Substitutions in an antibody Fv modelled against a CheY-like receiver domain

Target, a CheY or CheY-like receiver domain from an unclassified Pseudomonas: MHSLNVLIIEEHPAQVLHLHQALNACGVFNVRVAEGVTALAQALKGGWAPDIALVDSRCDRTLVGALLEYPPQMSLIVRGEGRASPLELKARKEGIRVLGTLPLQPATRPLHAMLEHYRQTTPRAPKG

Starting Fv: VH: QVQLVQSGAEVKKPGASVKVSCKASGYTFTQGNIHWVRQAPGQGLEWIGKIIILLDIYHFNQKFEDRATLTVDRSTSTVYMELSSLRSEDTAVYYCAKASYSRLDYWGQGTTVTVSS VL: DIQMTQSPSSLSASVGDRVTITCRTSGNINNRLAWYQQKPGKAPKLLIYNAKILEDAVPSRFSGSGSGTDYTLTISSLQPEDFATYYCQHMYTPPVTFGGGTKVEIK

Co-folded model of the target and the binder:
Amino acid sequence: MHSLNVLIIEEHPAQVLHLHQALNACGVFNVRVAEGVTALAQALKGGWAPDIALVDSRCDRTLVGALLEYPPQMSLIVRGEGRASPLELKARKEGIRVLGTLPLQPATRPLHAMLEHYRQTTPRAPKG
Amino acid sequence: QVQLVQSGAEVKKPGASVKVSCKASGYTFTQGNIHWVRQAPGQGLEWIGKIIILLDIYHFNQKFEDRATLTVDRSTSTVYMELSSLRSEDTAVYYCAKASYSRLDYWGQGTTVTVSS
Amino acid sequence: DIQMTQSPSSLSASVGDRVTITCRTSGNINNRLAWYQQKPGKAPKLLIYNAKILEDAVPSRFSGSGSGTDYTLTISSLQPEDFATYYCQHMYTPPVTFGGGTKVEIK
């Protein structure tokens, strides 16, 4: 958990705080937040590569398109209500792993389960 | 239709720089990454680098990192690749290509750069 | 860096032959592999992406298979317009790398 790089894409400060606290409760501390295009660009500069992105299913299509083309090894957790979003459908069509879908304000336990599933099912490349 | 149109052929001396343009049309410019790939005579394809246009993020092959520069003019939907400190082994056809996620689906016509003394 | 080992480097075949080209990667690329065709003096043309998906307007005689580190391009019945050089390419982790190419010649 502590080695995971997680990107939060969310515009609403209260939701950002909730997600960040939930990730910290899961043992994830390498967390970056992007509240828009400029913030996303800053979060990704310097070669930092997310393992997982938490994305609102209603996120701007242009921002989503750029995210899905930035590095293909990234997995998604989609946040939203109802059935498969255009984001989730496009991600699956392009072969990007969608770990699952959570409510907009997810409880810690379902989030932890998805992160643990990622760790158990994702081979780690040797460093160096 | 998606189209990438590159600038014309260049002849350069060793030590000079070259700047190749790639004008994109037929799609939303900020939704596609532009990659640069070269091919020396009789050789395979070699990746130079890319730009994620929406994010203004540049990635380079380590081989070119200190000699290659990518720039963007959003008003003309044009990407430029500049290669400095040219050597004879930089003689190649230089391509720009539009990325769709894990593939380069549209390619420019290529720009021949010849480096000779 | 993920290395792409493509084989054979060249082959000779007749119209109507079944042709198989392989691409082996030094690490798992999670099916993020594309195949390109290149004719002399032309830019490469995308044939197949995500290992198995045929690009629009590409003839159905082209197919891709494989997973993990081992991938295959198959031409089920070679046509005169298929004599070209073929490249595999990954775009999983930077840098993007290409196979060395396979030249398919008429014999």

The site spans a largely hydrophobic helical surface (V37, L40, A41, L44, T62, A66), the acidic E69 and E94, the Y70 to Q73 stretch and nearby loops. Binder residues are marked VH or VL and numbered sequentially along each chain; unmarked residues are the target's. Nothing here is measured: every structure and effect is a prediction. Each candidate is built on and compared with the baseline, the best design so far.

1. Changing R to Y at VH position 103 (CDR-H3) is predicted to diminish binding. The arginine forms a salt bridge with E94, and with tyrosine the complex cannot be modelled reliably. Losing the charge pair is a likely cause.

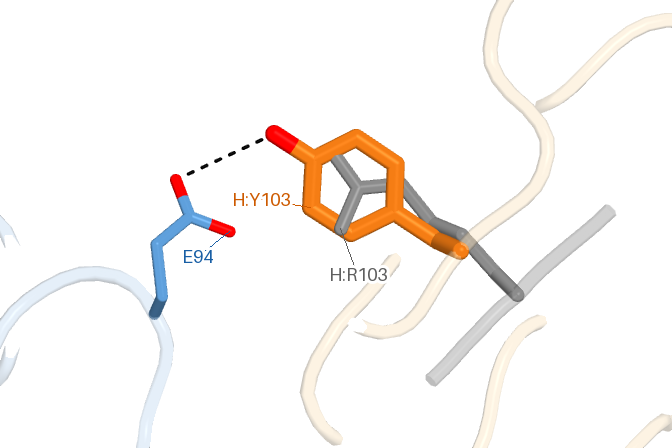
VH R to Y at position 103 beside E94, with the old side chain gray, the new one orange and target residues blue. Only one of the repeated predictions is pictured each time, with dashes for its possible hydrogen bonds; some don't hold up in repeat predictions, and the text doesn't count them.

2. With N to Y at VH position 33 (CDR-H1), the candidate scores far below the baseline. Asparagine lies against E69 and hydrogen-bonds to it, whereas tyrosine yields no dependable binding geometry. The ring may be too large here.

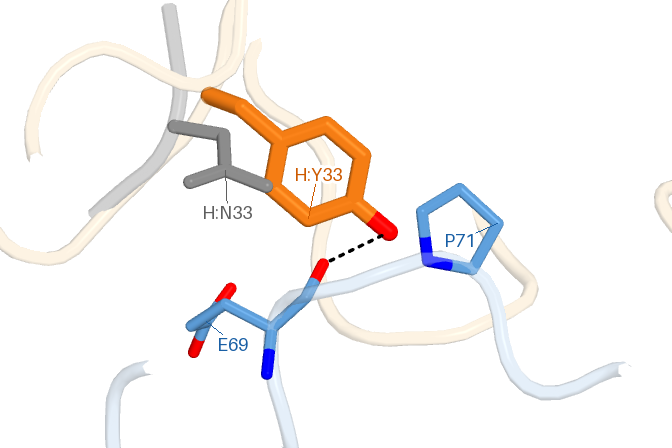
VH N to Y at position 33, with E69 and P71.

3. Three substitutions, N to T at VH position 33, S to H at VH position 100 (CDR-H3) and N to D at VL position 30 (CDR-L1), together rank higher. VH T33 stays against E69 without the hydrogen bond, and VH I52 gains contact with E69. Where serine only grazed E69, the longer VH H100 hydrogen-bonds to E94. VL D30 reaches P123, where asparagine had no steady partner. Their individual contributions are unresolved, and all three enter the baseline.

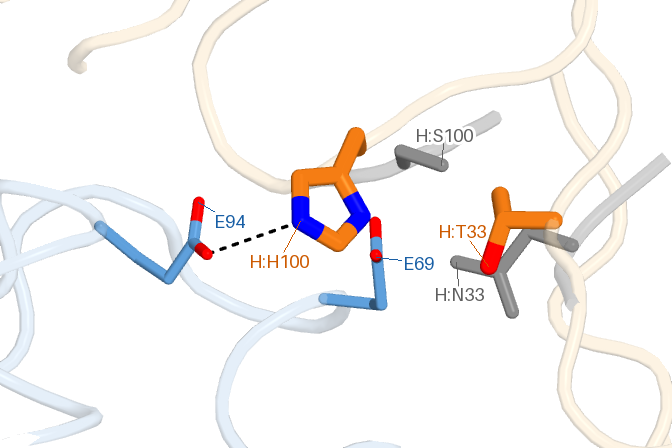
VH N to T at position 33 and S to H at position 100, with E69 and E94.

4. L to Q at VH position 54 (CDR-H2), with R to K at VL position 32 (CDR-L1), leaves computed binding about level. Glutamine keeps leucine's contacts with V37 and A66 but not T62, and lysine gives up arginine's hydrogen bond to the P72 backbone. Some contacts with E69 also lapse, so the contacts alone do not explain the tie. Neither substitution is retained.

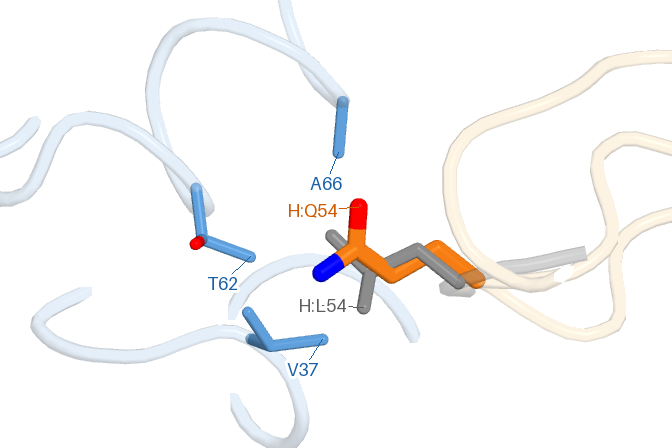
VH L to Q at position 54, with V37, T62 and A66.

5. For L to Y at both VH positions 54 and 55 (CDR-H2), the predicted effect is strongly negative. The leucines cover V37, L40, A41, T62 and A66, while the double tyrosine has no trustworthy placement. Rigid rings may fit this helical surface poorly, though either one could be responsible.

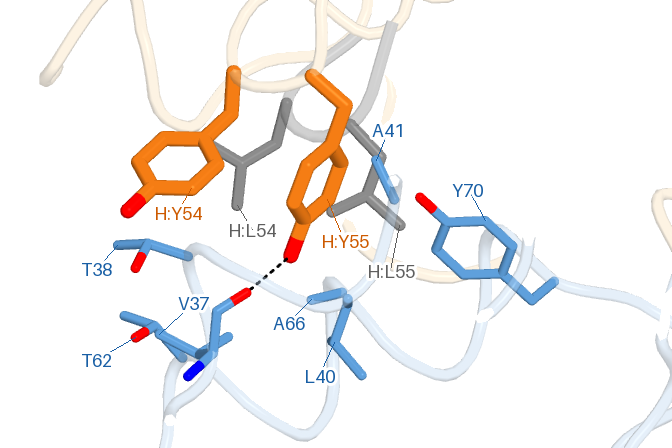
VH L to Y at positions 54 and 55, with V37, L40, A41, T62 and A66.

6. Computed binding goes down sharply with I to L at VH position 52 and I to V at VH position 57 (both CDR-H2). VH L52 keeps Y70 but loses E69, while VH V57 still meets L44 and Y70. VH H59 gains a hydrogen bond to Y70, but VH Q31 loses a contact with T62, and VH T33 and VH K50 lose theirs with E69. Even conservative changes in shape apparently disturb neighbouring residues.

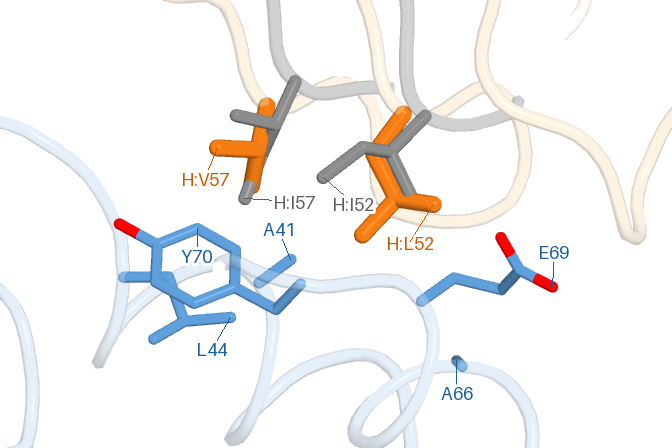
VH I to L at position 52 and I to V at position 57, with L44, E69 and Y70.

7. L to M at VH position 54 scores about the same as the baseline and is not adopted. Methionine, similarly hydrophobic and flexible, meets V37, T62 and A66 as leucine does. A few contacts elsewhere disappear at no evident cost.

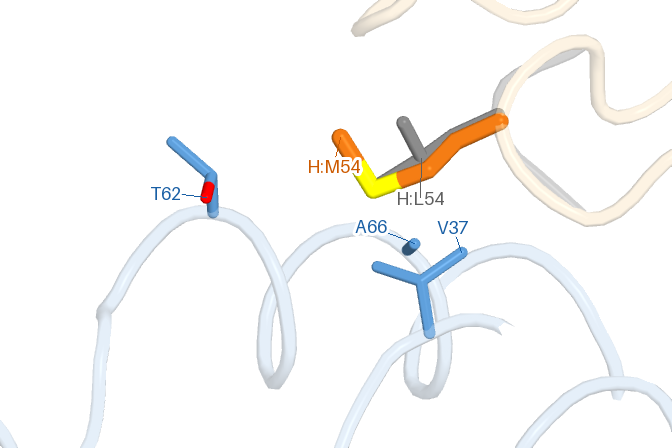
VH L to M at position 54, with V37, T62 and A66.

8. A to Y at VH position 99 (CDR-H3), with T to Y at VL position 93 (CDR-L3), ranks lower. Both original residues make only glancing contact, whereas VH Y99 rests against E69 and VL Y93 against A125 and P126. VH T33 gains a hydrogen bond to E69, but VH K50 and VH I52 lose contacts there, and VH L54 leaves T62. The added bulk may displace CDR-H2.

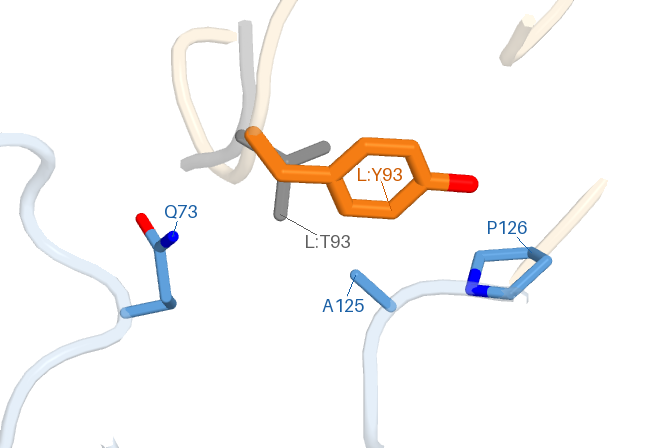
VL T to Y at position 93, with Q73, A125 and P126.

9. Combining A to S at VH position 99 with R to K at VL position 32 is predicted to boost binding. Serine adds a hydroxyl that hydrogen-bonds to E69, which alanine only brushed. Lysine bonds to the backbone of G95, where arginine used that of P72. Satisfying the carboxylate with little extra bulk plausibly helps, but neither substitution is tested alone. Both are carried forward.

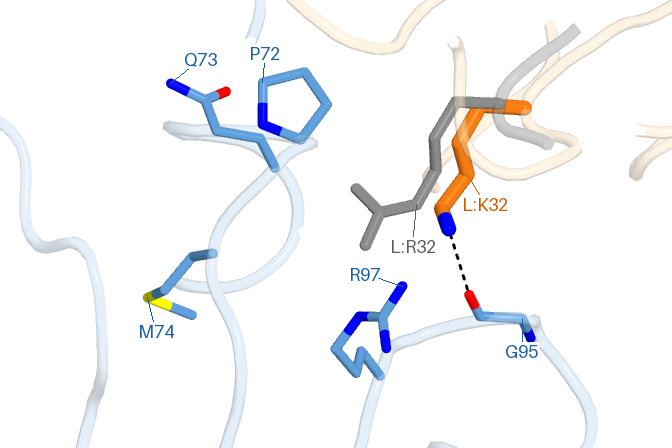
VL R to K at position 32, with P72, Q73 and G95.

10. I to T at VL position 53 (CDR-L2) makes no appreciable difference to the ranking, and the baseline stands. Isoleucine only skims K93 and threonine has no persistent contact, suggesting a peripheral position.

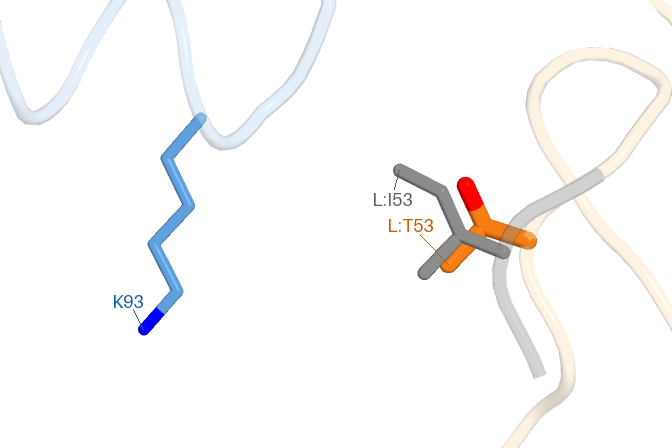
VL I to T at position 53, with K93.

11. H to Y at VH position 100, N to G at VL position 50 (CDR-L2) and Y to P at VL position 92 (CDR-L3) together score far below the baseline. VH Y100 gains a hydrogen bond to K90, where histidine makes only light contact in this baseline. However, glycine loses asparagine's bond to the E94 backbone, and proline loses tyrosine's contact with Q73 and its bonds to the Q73 and P123 backbones. Proline has no backbone NH to donate, and these combined losses probably outweigh the gain.

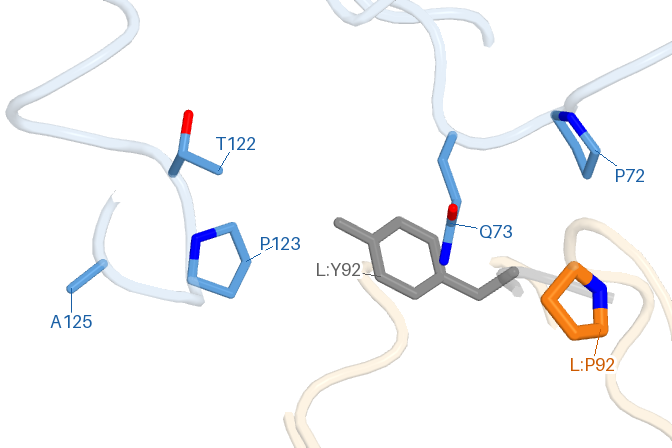
VL Y to P at position 92, with P72, Q73 and P123.

12. With P to N at VL position 94 (CDR-L3), computed binding goes up. Proline has no steady contact, whereas asparagine settles against P71. VH H59 also reaches P71 and VH I52 gains A66, although contacts with A41, Q73 and P126 are lost. Removing proline's constraint may let the loop fit closer to P71. This becomes the baseline.

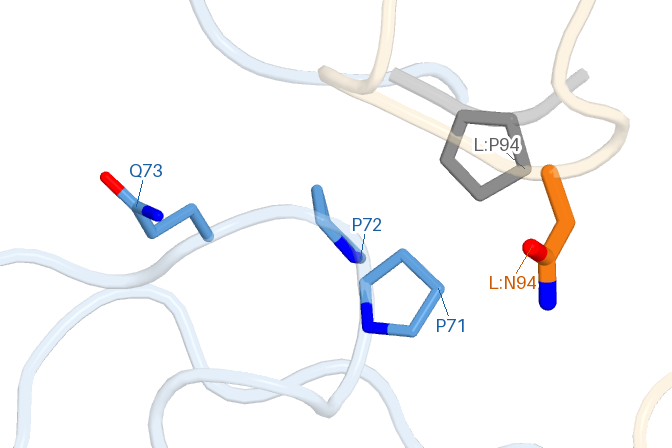
VL P to N at position 94, with P71, P72 and Q73.

13. The predicted effect of Q to T at VH position 31 (CDR-H1), with E to Q at VL position 55 (CDR-L2), is negative. Threonine preserves the T62 contact, and neither residue at VL position 55 steadily touches the target. VL Y92 regains Q73, but VH H59 and VL N94 lose P71, a shift the local contacts do not explain.

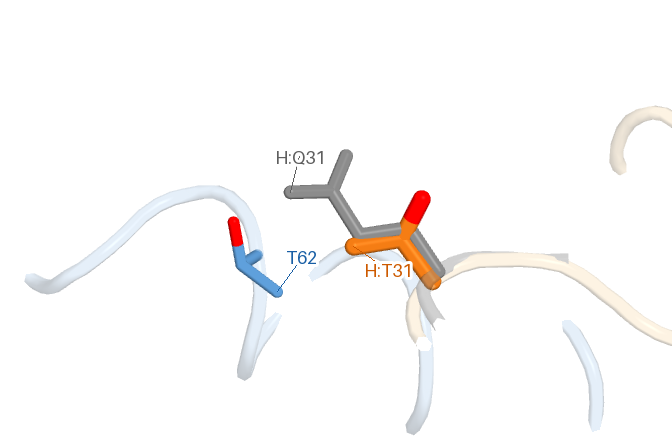
VH Q to T at position 31, with T62.

14. S to G at VH position 102 (CDR-H3), with T to K at VL position 93 and N to D at VL position 94, ranks much lower. The first two positions touch the target only faintly before and after. VL D94 loses asparagine's contact with P71, and a salt bridge between VL D30 and R97 disappears. These losses may matter, but no single substitution can be blamed.

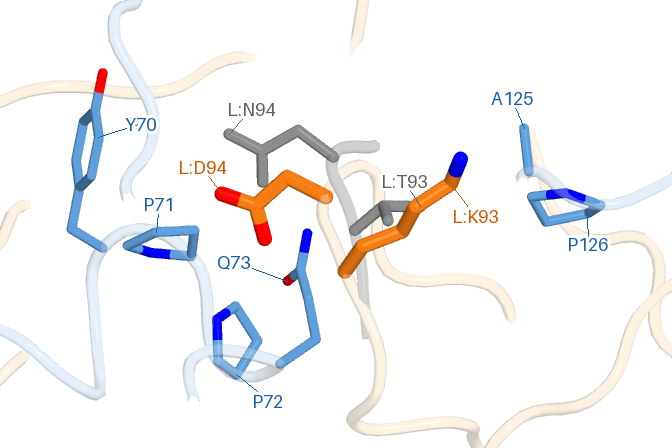
VL T to K at position 93 and N to D at position 94, with Y70, P71 and P72.

15. Y to V at VH position 101 (CDR-H3) is predicted to diminish binding. Tyrosine spreads across G65, L68, E69, E94 and I96. Valine retains only I96 and the hydrogen bond from its own backbone to E69, and contacts with P71 lapse elsewhere. It is probably too small to cover this surface.

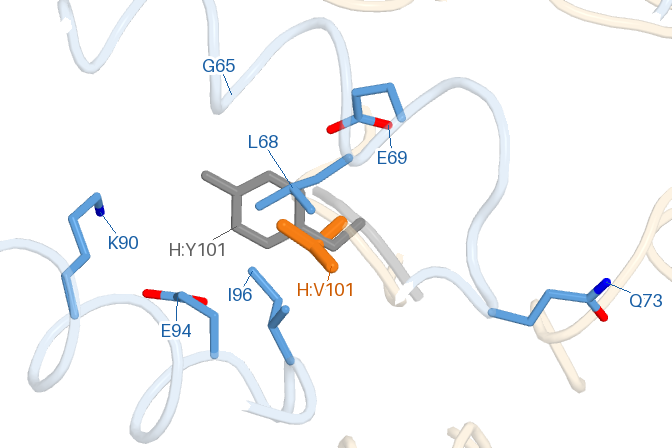
VH Y to V at position 101, with G65, L68, E69, E94 and I96.

16. After T to D at VL position 93, computed binding is essentially unchanged, so threonine stays. Aspartate contacts P72 more firmly, while VL Y92 loses its bond to the P123 backbone. The two effects may offset each other.

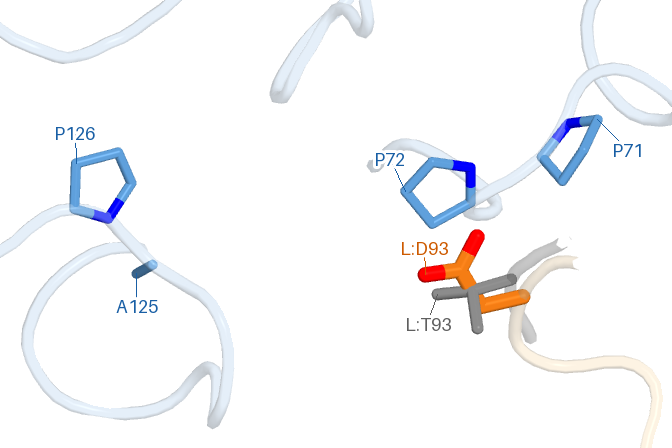
VL T to D at position 93, with P71, P72 and A125.

17. With L to W at VH position 55, computed binding goes down steeply. Leucine nestles against L40 and A66, and tryptophan leaves the binding mode uncertain. As with the tyrosine in candidate 5, an aromatic ring may exceed the available space.

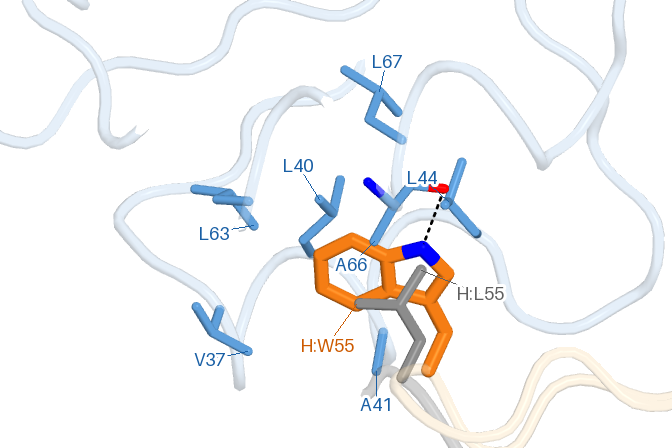
VH L to W at position 55, with L40 and A66.

The best design overall is candidate 12, which ranks far above the starting Fv and has a confidently predicted interface. It carries VH T33, VH S99, VH H100, VL D30, VL K32 and VL N94.

Final Fv: VH: QVQLVQSGAEVKKPGASVKVSCKASGYTFTQGTIHWVRQAPGQGLEWIGKIIILLDIYHFNQKFEDRATLTVDRSTSTVYMELSSLRSEDTAVYYCAKSHYSRLDYWGQGTTVTVSS VL: DIQMTQSPSSLSASVGDRVTITCRTSGNIDNKLAWYQQKPGKAPKLLIYNAKILEDAVPSRFSGSGSGTDYTLTISSLQPEDFATYYCQHMYTNPVTFGGGTKVEIK

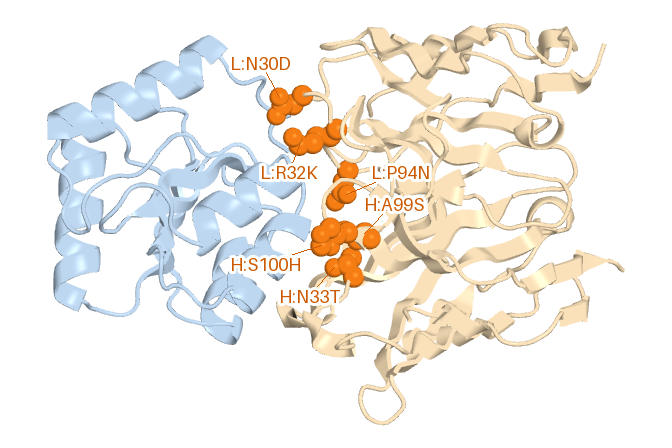
The final complex, with the target pale blue, the binder pale orange and side chains that differ from the start as orange spheres.

The predictions favor aliphatic CDR-H2 side chains over the helical surface and Y70: VH I52, VH L54, VH L55 and VH I57, with methionine tolerated at VH position 54. Around E69 they favor small polar residues, as in VH T33 and VH S99. They also favor the broad ring of VH Y101, and partners for E94: the positive VH R103, hydrogen-bonding VH H100 and, at the backbone, VL N50. The favored light chain places VL N94 against P71, the acidic VL D30 opposite R97, and VL K32 and VL Y92 within bonding reach of the target backbone. The changes to avoid are aromatic rings at VH positions 33 and 55, loss of the charge at VH position 103 and a small replacement for VH Y101. Tyrosine at VH position 99 and proline at VL position 92 are also suspect, though tested only in combination.